# Designing an antibody against a restriction endonuclease

How can one protein grip a surface that is part charged and part oily? The site here, on a restriction endonuclease from Pseudomonadota, mixed glutamates and arginines with tryptophan, leucine and alanine across helices and loops. Covering a polar group strips away its water, so a binder must offer a replacement partner while also fitting the nonpolar patches.

The target sequence was: MPKKNTNARYRTEAFERQNGRCIYCDAQMWLGGALAQRAFGEAHGIRPRAARAFKATAEHLVPRQNGGRTDRDNIAAACRLCNMRRHRRKWQLTPEQFRAHVQRRLAAGRWR

The starting antibody Fv was: VH: QVQLQESGPGLVAPSQSLSITCTVSGFSLTTYNVNWVRQPPGKGLEWLGMIDYKGSTYYNSALKSRLSISKDNSKSQVFLKMNSLHTDDTARYYCARKRYGNLAYWGQGTTVTVSS VL: DIVLTQSPASLSASVGETVTITCRASGNVGVYLAWYQQKQGKSPQLLVYYAKVLADGVPSRFSGSGSGTQYSLKINSLQPDDFGSYYCQHNYRFPLTFGGGTKLEIK

Predicted structure:
């Protein structure tokens, strides 16, 4: 029998709890396939390829490399851009520290 | 399977308080938010408020002073209380849960009539 | 608060006709605009989300469009099952609000 995708399930639960907003940048996110991506792009006046940055992803609050597990309390929803940039960093920030970083960059017009 | 079911008093006198219980199954109140919506007879839908998974509440601006939403996570129950009832509070009251950010799961609703 | 203004408030149409219902928002709601169908005596049902994505099981004769503050729902080739009330709703910010509704009647 196919195994349930736990990351996707907990990501979707978090998406609903967060009212569809990224935990770091507060942008509207989307879930679903190519139609949802295209709809997001049109609604926001951006190309579908650019809308990919706003897809909701499973965000490990404590990264796996730091002992974080895939459980409901450790998974939030973050847009693809914020998720990618947090986990690409040389020095890990806590979720709260990273949010503050993102919000400062957004206020300066330098996040997206 | 996600289900929501409302139960309420049916008939309530003006100036009294309304209490409605939403019993949920197929999901946990520690995981999902629950919304309340009402519909007066022959009229449109009106969002009343939401309680989030942490217990924080958000209310319709016009009704905020009279509304209180609470829950009991262990009983899978969400409660709507409205004070100082008027006859125009007569409506069908729904609880609903979101999917992909939209109210996809609705209860059957319960009718509350405010009348002497 | 974001106010959603639907028009028309009521509409009579024949089976096979095409109708369009509009929803104007008092502020930008982005992708978070939904449409609900409600048949008499029943709970509302999600019809369209993200302005134009059909909910599961919704026939392709329904289509949503719009962005910013102007949105519409189009129903091609009306069927008897399509008569009822239609509501737009935004999920952009609290408080959430519904449009006033459009009652679609058979003529």
């Amino acid at each position: 029998m196919p195994k349930k995708n736990t990351n996707a399930r907990y990501r979707t639960e978090a998406f609903e709890r967060q009212n569809g907003r990224c935990i770091y940048c507060d942008a509207q996110m989307w879930l679903g396939g190519a139609l949802a991506q295209r709809a997001f792009g049109e609604a926001h006046g951006i190309r579908p390829r650019a809308a990919r940055a706003f897809k909701a992803t499973a965000e490990h609050l404590v990264p796996r490399q730091n002992g974080g597990r895939t459980d409901r309390d450790n998974i939030a929803a973050a847009c693809r851009l914020c998720n990618m940039r947090r986990h690409r960093r040389k020095w890990q920030l806590t979720p709260e520290q990273f949010r503050a970083h993102v919000q400062r960059r957004l206020a300066a017009g330098r996040w997206r | 399977q996600v289900q929501l079911q409302e139960s309420g008093p049916g008939l309530v006198a003006p100036s009294q308080s309304l209490s409605i219980t939403c019993t949920v199954s197929g999901f946990s109140l520690t995981t999902y938010n629950v919304n309340w919506v009402r519909q007066p007879p022959g009229k449109g839908l009106e969002w009343l408020g939401m309680i989030d998974y942490k217990g924080s509440t958000y209310y319709n601006s016009a009704l905020k002073s009279r509304l209180s939403i609470s829950k009991d996570n262990s009983k899978s129950q969400v409660f709507l209380k409205m004070n100082s009832l008027h006859t125009d509070d007569t409506a069908r009251y729904y609880c609903a849960r979101k999917r992909y950010g939209n109210l996809a799961y609705w209860g059957q609703g319960t009718t509350v009539t405010v009348s002497s | 608060d974001i106010v959603l203004t639907q028009s028309p408030a009521s509409l009579s149409a024949s089976v096979g006709e095409t109708v369009t219902i509009t929803c104007r928002a008092s502020g930008n709601v982005g992708v978070y605009l939904a449409w609900y169908q409600q048949k008499q005596g029943k709970s509302p049902q999600l019809l369209v989300y993200y302005a134009k994505v059909l909910a599961d099981g919704v026939p392709s004769r329904f289509s949503g469009s719009g962005s910013g503050t102007q949105y519409s729902l189009k129903i091609n080739s009306l069927q008897p099952d399509d008569f009822g009330s239609y509501y737009c709703q935004h999920n952009y910010r609290f408080p959430l609000t519904f449009g006033g509704g459009t009652k679609l009647e058979i003529k």

Every structure we will discuss was computed, and every rise, fall or tie in affinity was an estimate, never a measurement. Numbering runs sequentially along each chain, without an antibody scheme. Binder residues are marked VH or VL; unmarked residues belong to the target.

At the start, VH lay against Glu13, Glu16 and Arg17, while VL reached from Arg21 across Gln28 to His44. A script chose the mutations, and each design was built on and compared with the best so far, the baseline.

## 1. VH Tyr32 to Gly, VL Gly30 to His

Predicted affinity was far lower with this pair, and the starting baseline stood. In CDR-H1, VH Tyr32 had rested against Glu13 and Glu16; in CDR-L1, VL Gly30 had grazed Gln28, Ala43 and His44. The variant could not be placed reliably on the target. Losing one ring or finding room for another could have been responsible.

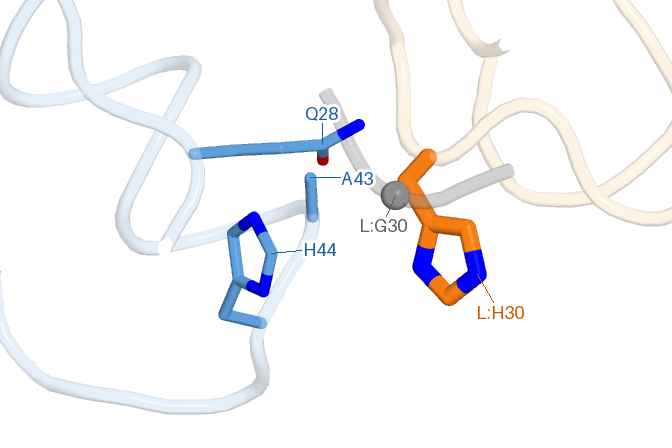
VL Gly30 to His beside Gln28, Ala43 and His44, with the old side chain gray, the new one orange and target residues blue. Dashes in these pictures mark polar contacts in a single prediction; the discussion ignores those that don't recur across predictions.

## 2. VL Tyr32 to Ser, VL Tyr92 to Asp

Here predicted affinity was higher, and both mutations entered the baseline. VL Tyr32 had touched Gly20 and Gln28 and hydrogen-bonded to the backbone of Gly20 and Met29; serine instead bonded to Gln28. In CDR-L3, VL Asp92 kept the tyrosine's backbone bond to Arg21, added a salt bridge to it, and hydrogen-bonded to Gln28. A carboxylate suits an arginine and an amide, although either mutation might have supplied the gain.

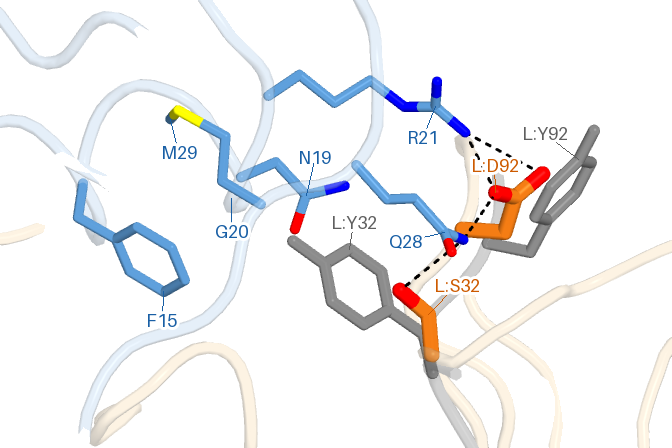
VL Tyr32 to Ser and VL Tyr92 to Asp near Gly20, Arg21, Gln28 and Met29.

## 3. VL Val31 to Thr, VL Tyr50 to Val

This design had much lower predicted affinity and was discarded. VL Val31 had nestled among Gln28, Phe40, Ala43 and His44. VL Tyr50, in CDR-L2, had covered Trp30 and Ala36 and bonded to the Leu31 backbone. No dependable complex emerged, but both mutations plausibly weakened nonpolar contact, one by introducing a hydroxyl and the other by removing a ring.

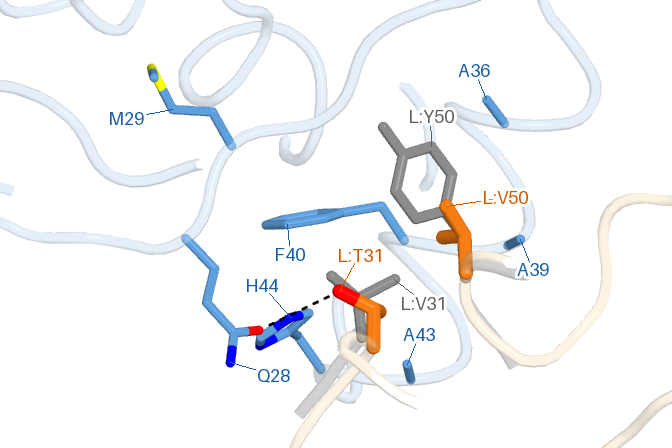
VL Val31 to Thr and VL Tyr50 to Val near Gln28, Ala36, Phe40 and His44.

## 4. VH Arg99 to Gly, VL Ser32 to Ala

The pair gave higher predicted affinity and became the baseline. VH position 99, in CDR-H3, only brushed Glu16 before and after, while VL Ala32 gave up serine's hydrogen bond to Gln28. Elsewhere, VH Thr31 gained a backbone bond to Arg17, and VH Tyr100 lost its contacts with Thr12 and Leu31. These exchanges did not readily explain the improvement.

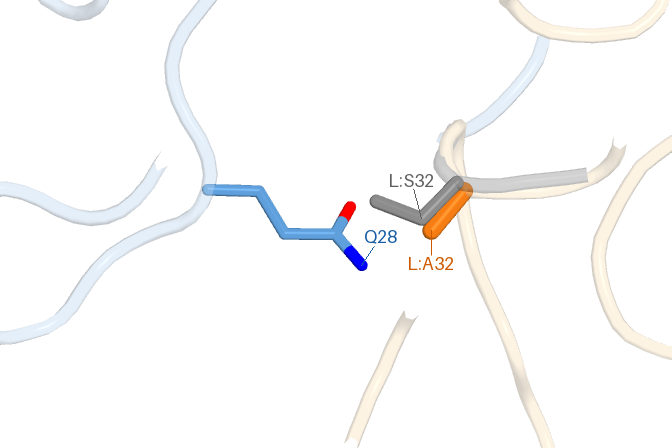
VL Ser32 to Ala beside Gln28.

## 5. VH Thr31 to Trp, VL Tyr50 to Thr

Predicted affinity fell far below the baseline, so neither mutation survived. VH Trp31 leaned on Arg72 but surrendered threonine's contact with Glu13 and backbone bond to Arg17. VL Thr50 merely skimmed Ala36 and Ala39, leaving Trp30 and Leu31, and VL Val31 lost hold of His44. Threonine was probably too short to do the tyrosine's job, though the VH losses may have mattered too.

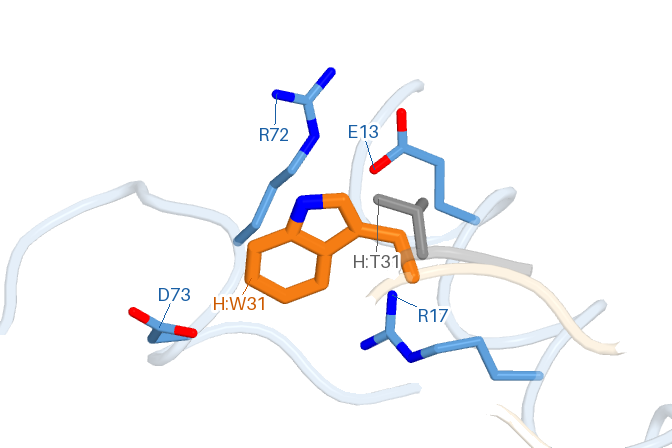
VH Thr31 to Trp near Glu13, Arg17 and Arg72.

## 6. VH Asn33 to Gln, VH Gly101 to Asn

The result was a far lower predicted affinity, and the baseline stayed. VH Asn33 had bonded to the Arg17 backbone, and the backbone of VH Gly101 to Glu16. The new complex was too uncertain to interpret. Hydrogen bonds are sensitive to geometry, so a longer amide or a side chain in place of glycine might have disrupted this close approach.

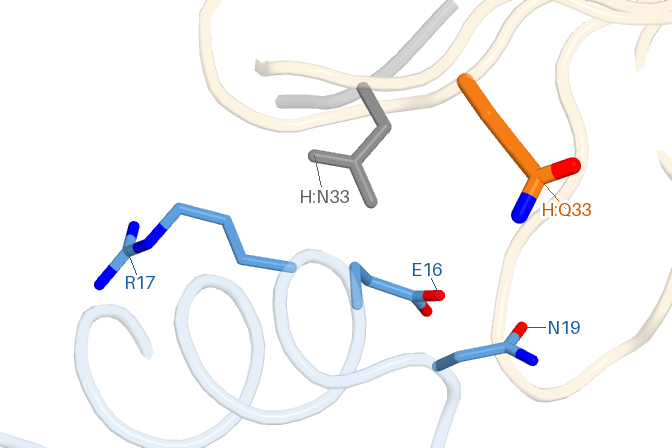
VH Asn33 to Gln near Glu16, Arg17 and Asn19.

## 7. VH Gly101 to Ser, VL Asp92 to Glu

These mutations left predicted affinity much lower and were dropped. The arrangement on the target was unresolved. Glutamate kept the charge of VL Asp92, but its extra methylene might have spoiled the fit to Arg21 and Gln28. Alternatively, VH position 101 may have had no room beside Glu16 even for serine.

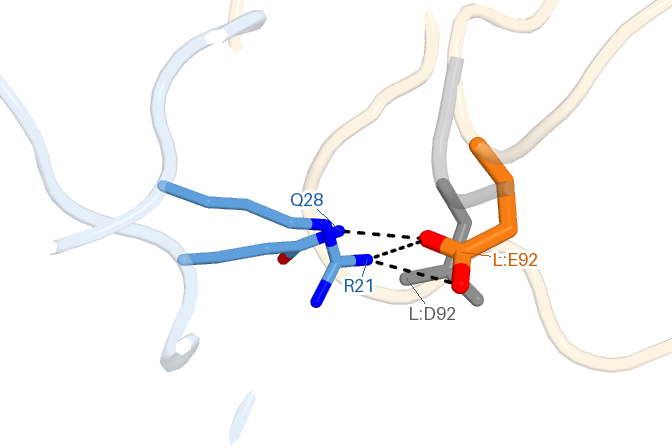
VL Asp92 to Glu beside Arg21 and Gln28.

## 8. VH Tyr53 to Gln, VL Tyr50 to Phe

For this combination, predicted affinity was far lower, leaving the baseline in place. VH Tyr53, in CDR-H2, had lain against Arg17, and glutamine removed its ring. Phenylalanine preserved the ring at VL position 50 but lacked the hydroxyl for bonding to Leu31. Without a trustworthy structure, we could not tell which change mattered.

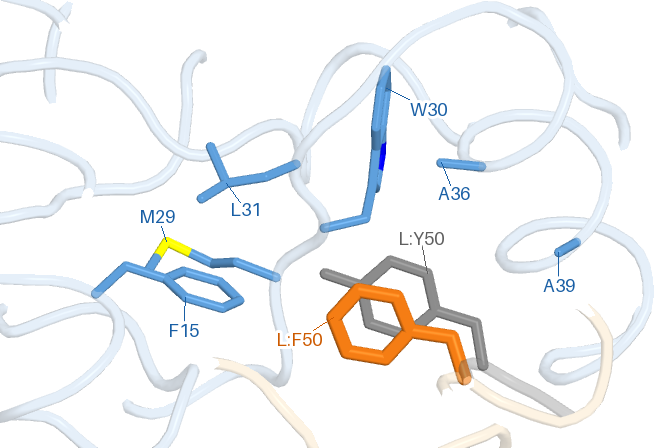
VL Tyr50 to Phe near Trp30, Leu31 and Ala36, with the variant laid onto the earlier design's pose.

## 9. VH Tyr32 to Lys, VL Phe94 to Asn

Predicted affinity came out much lower, and the design was set aside. Lysine might seem a natural partner for Glu13 and Glu16, yet VH Lys32 hardly reached Glu16 and formed no salt bridge. VH Thr31 lost Glu13 and Arg17, and VH Tyr100 lost its backbone bond to Glu16. VL Asn94 turned a faint contact with Asn19 into a hydrogen bond, but VL Arg93 now sat near the like-charged Arg21. The new bond apparently could not offset these costs.

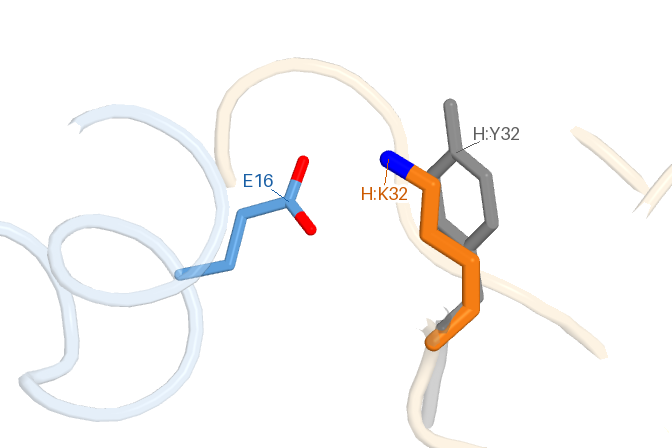
VH Tyr32 to Lys beside Glu16, with the old binder laid onto the new pose.

## 10. VH Lys98 to Tyr, VL Tyr50 to Phe

Predicted affinity was essentially unchanged, so the baseline was retained. VH Tyr98 traded lysine's hydrogen bond to Asn19 for contact with Glu16 and Asn19. Glu16 gained a salt bridge from VH Arg97 but lost its bond to VH Gly101. VL Phe50 gave up the Leu31 bond while covering Phe15, Trp30 and Ala36. The hydroxyl thus looked dispensable here, casting suspicion on VH Gln53 in design 8.

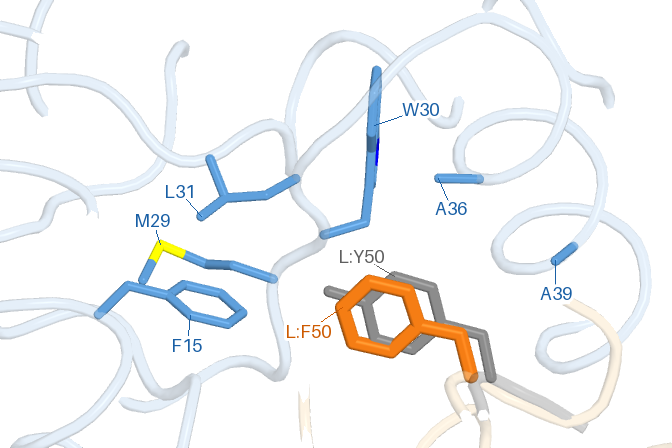
VL Tyr50 to Phe near Phe15, Trp30, Leu31 and Ala36.

## 11. VL Val31 to Ala, VL Lys52 to Thr

This pair had a far lower predicted affinity and went no further. Alanine shrank the side chain facing Phe40 and Ala43. Threonine removed the charge and reach with which VL Lys52 had touched Ala39 and formed a salt bridge to Glu42. Either loss could have mattered, and no convincing bound structure was available to separate them.

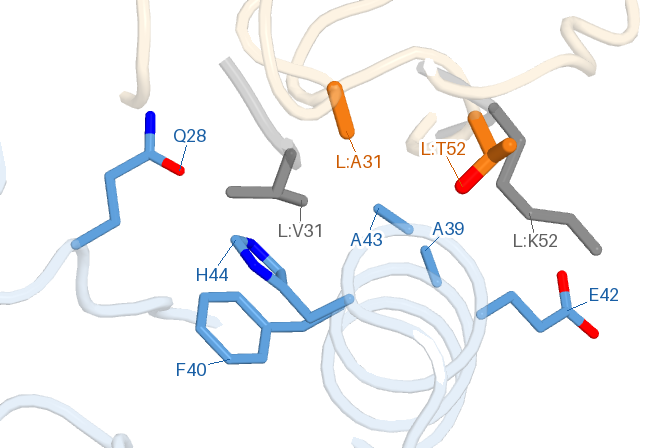
VL Val31 to Ala and VL Lys52 to Thr near Ala39, Phe40, Glu42 and Ala43.

## 12. VH Gly99 to Arg, VL Ala51 to Ile

Predicted affinity was far higher, making this the new baseline. The restored VH Arg99 only brushed Glu16, and VL Ile51 made slight contact with Ala43 where alanine had no steady partner. Around them, VH Tyr100 regained Thr12 and Leu31, and VH Asn33 added a bond to the Glu16 backbone. VH Lys98 lost its bond to Asn19, and VL Val31 lost some contact with Gln28 and His44. The benefit may have been indirect, through loop positioning, and could not be assigned to either mutation alone.

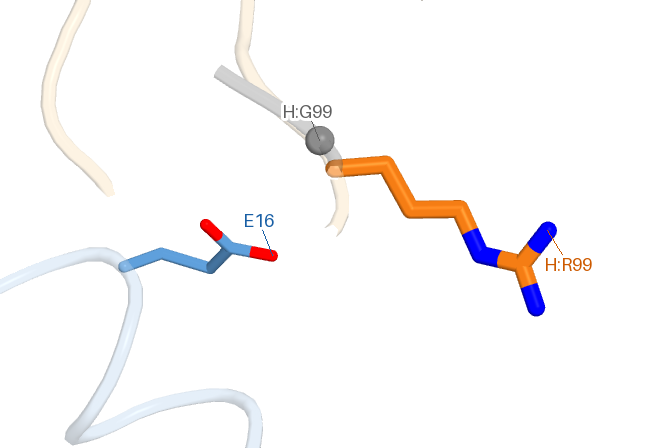
VH Gly99 to Arg beside Glu16.

## 13. VL Gly30 to His, VL Val31 to Phe

With these two, predicted affinity was lower, and the baseline held. VL His30, like glycine, only grazed its neighbours. VL Phe31 spread beyond valine's Ala39, Phe40 and Ala43 to Gln28, Trp30 and His44. However, Gln28 lost its hydrogen bonds to VL Val29, VL position 31 and VL Asp92. The added bulk seemed to buy contact area at the expense of polar pairing.

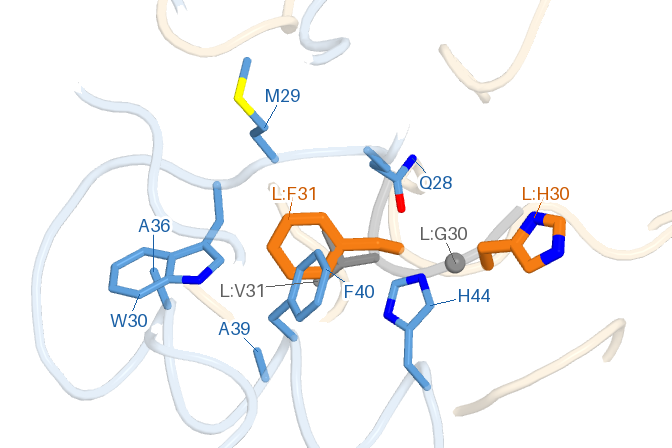
VL Val31 to Phe and VL Gly30 to His near Gln28, Trp30, Phe40 and His44.

## 14. VH Tyr53 to Ser, VL Tyr50 to Trp

The design roughly matched the baseline in predicted affinity and did not replace it. VH Ser53 still touched Arg17, so a ring was apparently not essential there. VL Trp50 lost the bond to Leu31 but lay against Phe15, Trp30, Leu31 and Ala36, while VL Phe94 left Asn19. Another aromatic side chain seemed to suit this nonpolar patch, although the two mutations could have offset each other.

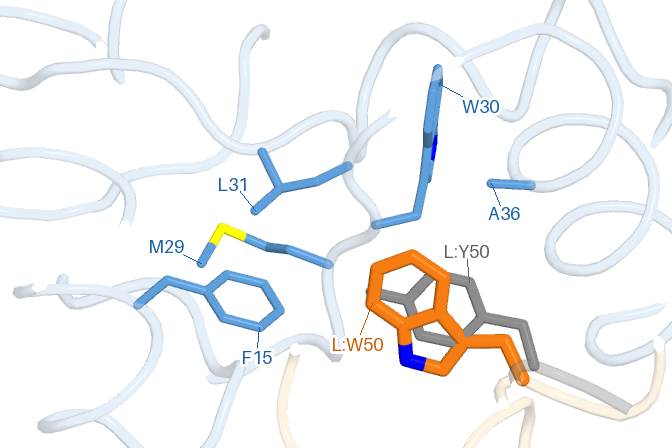
VL Tyr50 to Trp near Phe15, Trp30, Leu31 and Ala36.

## 15. VH Tyr100 to Glu, VL Tyr50 to Arg

Much lower predicted affinity ruled this pair out. Both tyrosines had contacted Leu31, with VH Tyr100 also covering Thr12 and VL Tyr50 covering Trp30 and Ala36. The binding geometry could not be established. Charges would be costly to bury on that surface, and VH Glu100 might also have been repelled by Glu16.

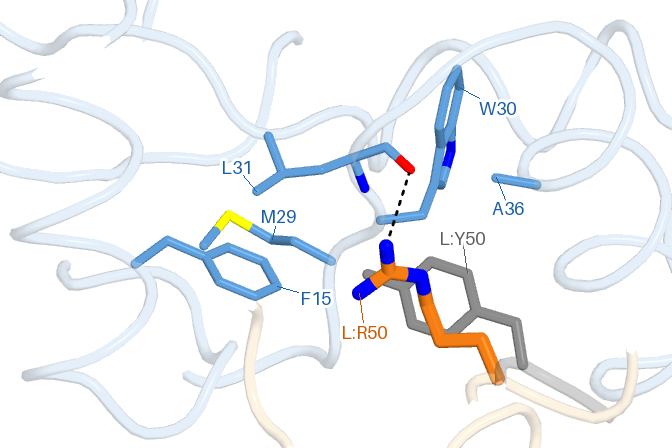
VL Tyr50 to Arg near Trp30, Leu31 and Ala36.

## 16. VH Tyr100 to Asn, VL Tyr50 to Ile

Predicted affinity ended up far lower, and the baseline continued. VH Asn100 kept the backbone bond to Glu16 but lost Thr12 and Leu31. VL Ile50 lost Trp30 and the Leu31 bond, making only glancing contacts nearby. Isoleucine is hydrophobic, but its branched shape apparently could not reproduce the reach of a flat ring.

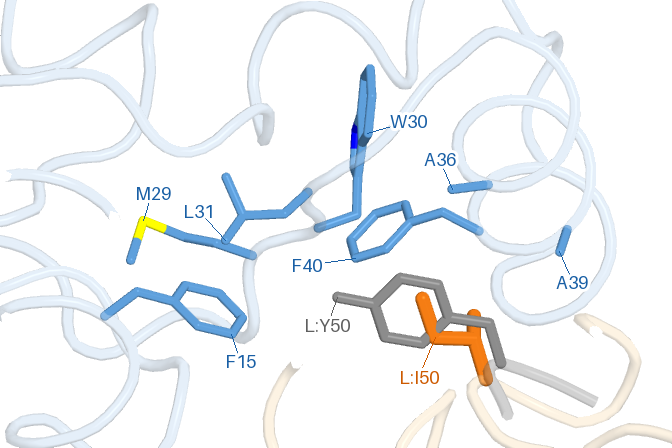
VL Tyr50 to Ile near Trp30, Leu31, Ala36 and Phe40.

## 17. VH Tyr32 to His, VL Gly30 to Asp

These mutations gave a much lower predicted affinity and were not kept. VH His32 preserved contact with Glu13 and Glu16, and VL Asp30 pressed against Gln28 and hydrogen-bonded to His44. Yet VL Val29 and VL Val31 lost their backbone bonds to Gln28, and VH Asn33 lost its bond to Arg17. As in design 13, replacing VL Gly30 accompanied lost bonds to Gln28, suggesting that glycine helped shape this loop.

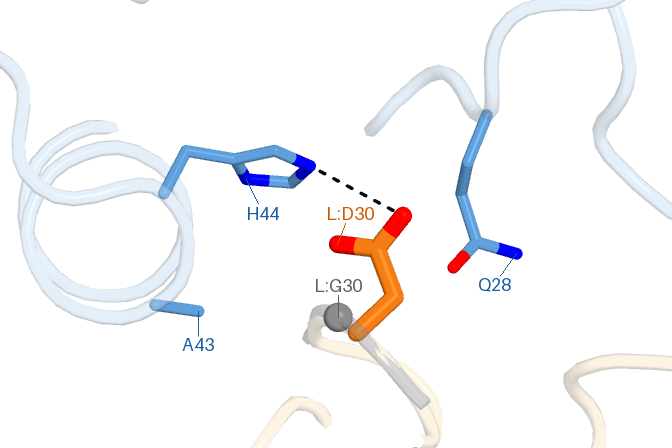
VL Gly30 to Asp beside Gln28, Ala43 and His44.

## The best design

Design 12 was the best overall, with a confidently modelled interface and far higher predicted affinity than the start. Its net mutations were VL Tyr32 to Ala, VL Ala51 to Ile and VL Tyr92 to Asp; VH had returned to its original sequence.

Its sequence was: VH: QVQLQESGPGLVAPSQSLSITCTVSGFSLTTYNVNWVRQPPGKGLEWLGMIDYKGSTYYNSALKSRLSISKDNSKSQVFLKMNSLHTDDTARYYCARKRYGNLAYWGQGTTVTVSS VL: DIVLTQSPASLSASVGETVTITCRASGNVGVALAWYQQKQGKSPQLLVYYIKVLADGVPSRFSGSGSGTQYSLKINSLQPDDFGSYYCQHNDRFPLTFGGGTKLEIK

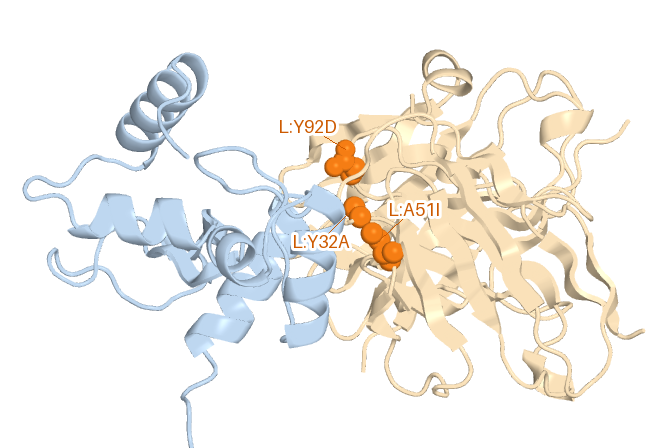
The whole final complex, with the target pale blue, the binder pale orange and side chains that differ from the start as orange spheres.

## What this target wants

Because mutations came in pairs, these preferences remain inferences. On the nonpolar patch around Trp30, Leu31 and Ala36, the predictions favored an aromatic ring at VL position 50, together with VH Tyr100. Every design with a nonaromatic replacement at either position had far lower predicted affinity.

Around Arg21 and Gln28, they favored VL Asp92 alongside a small residue at VL position 32, with VL Gly30 and VL Val31 preserving the loop's backbone bonds. Along the Ala39 to Ala43 stretch, they favored that same valine, VL Lys52 opposite Glu42, and VL Ile51 in combination with VH Arg99. Against Glu13, Glu16 and Arg17, they favored keeping VH Thr31, VH Tyr32, VH Asn33 and VH Gly101.

The predictions argued against placing charges on the nonpolar patch, adding side chains at the two interface glycines, and gaining a contact at the cost of established backbone hydrogen bonds.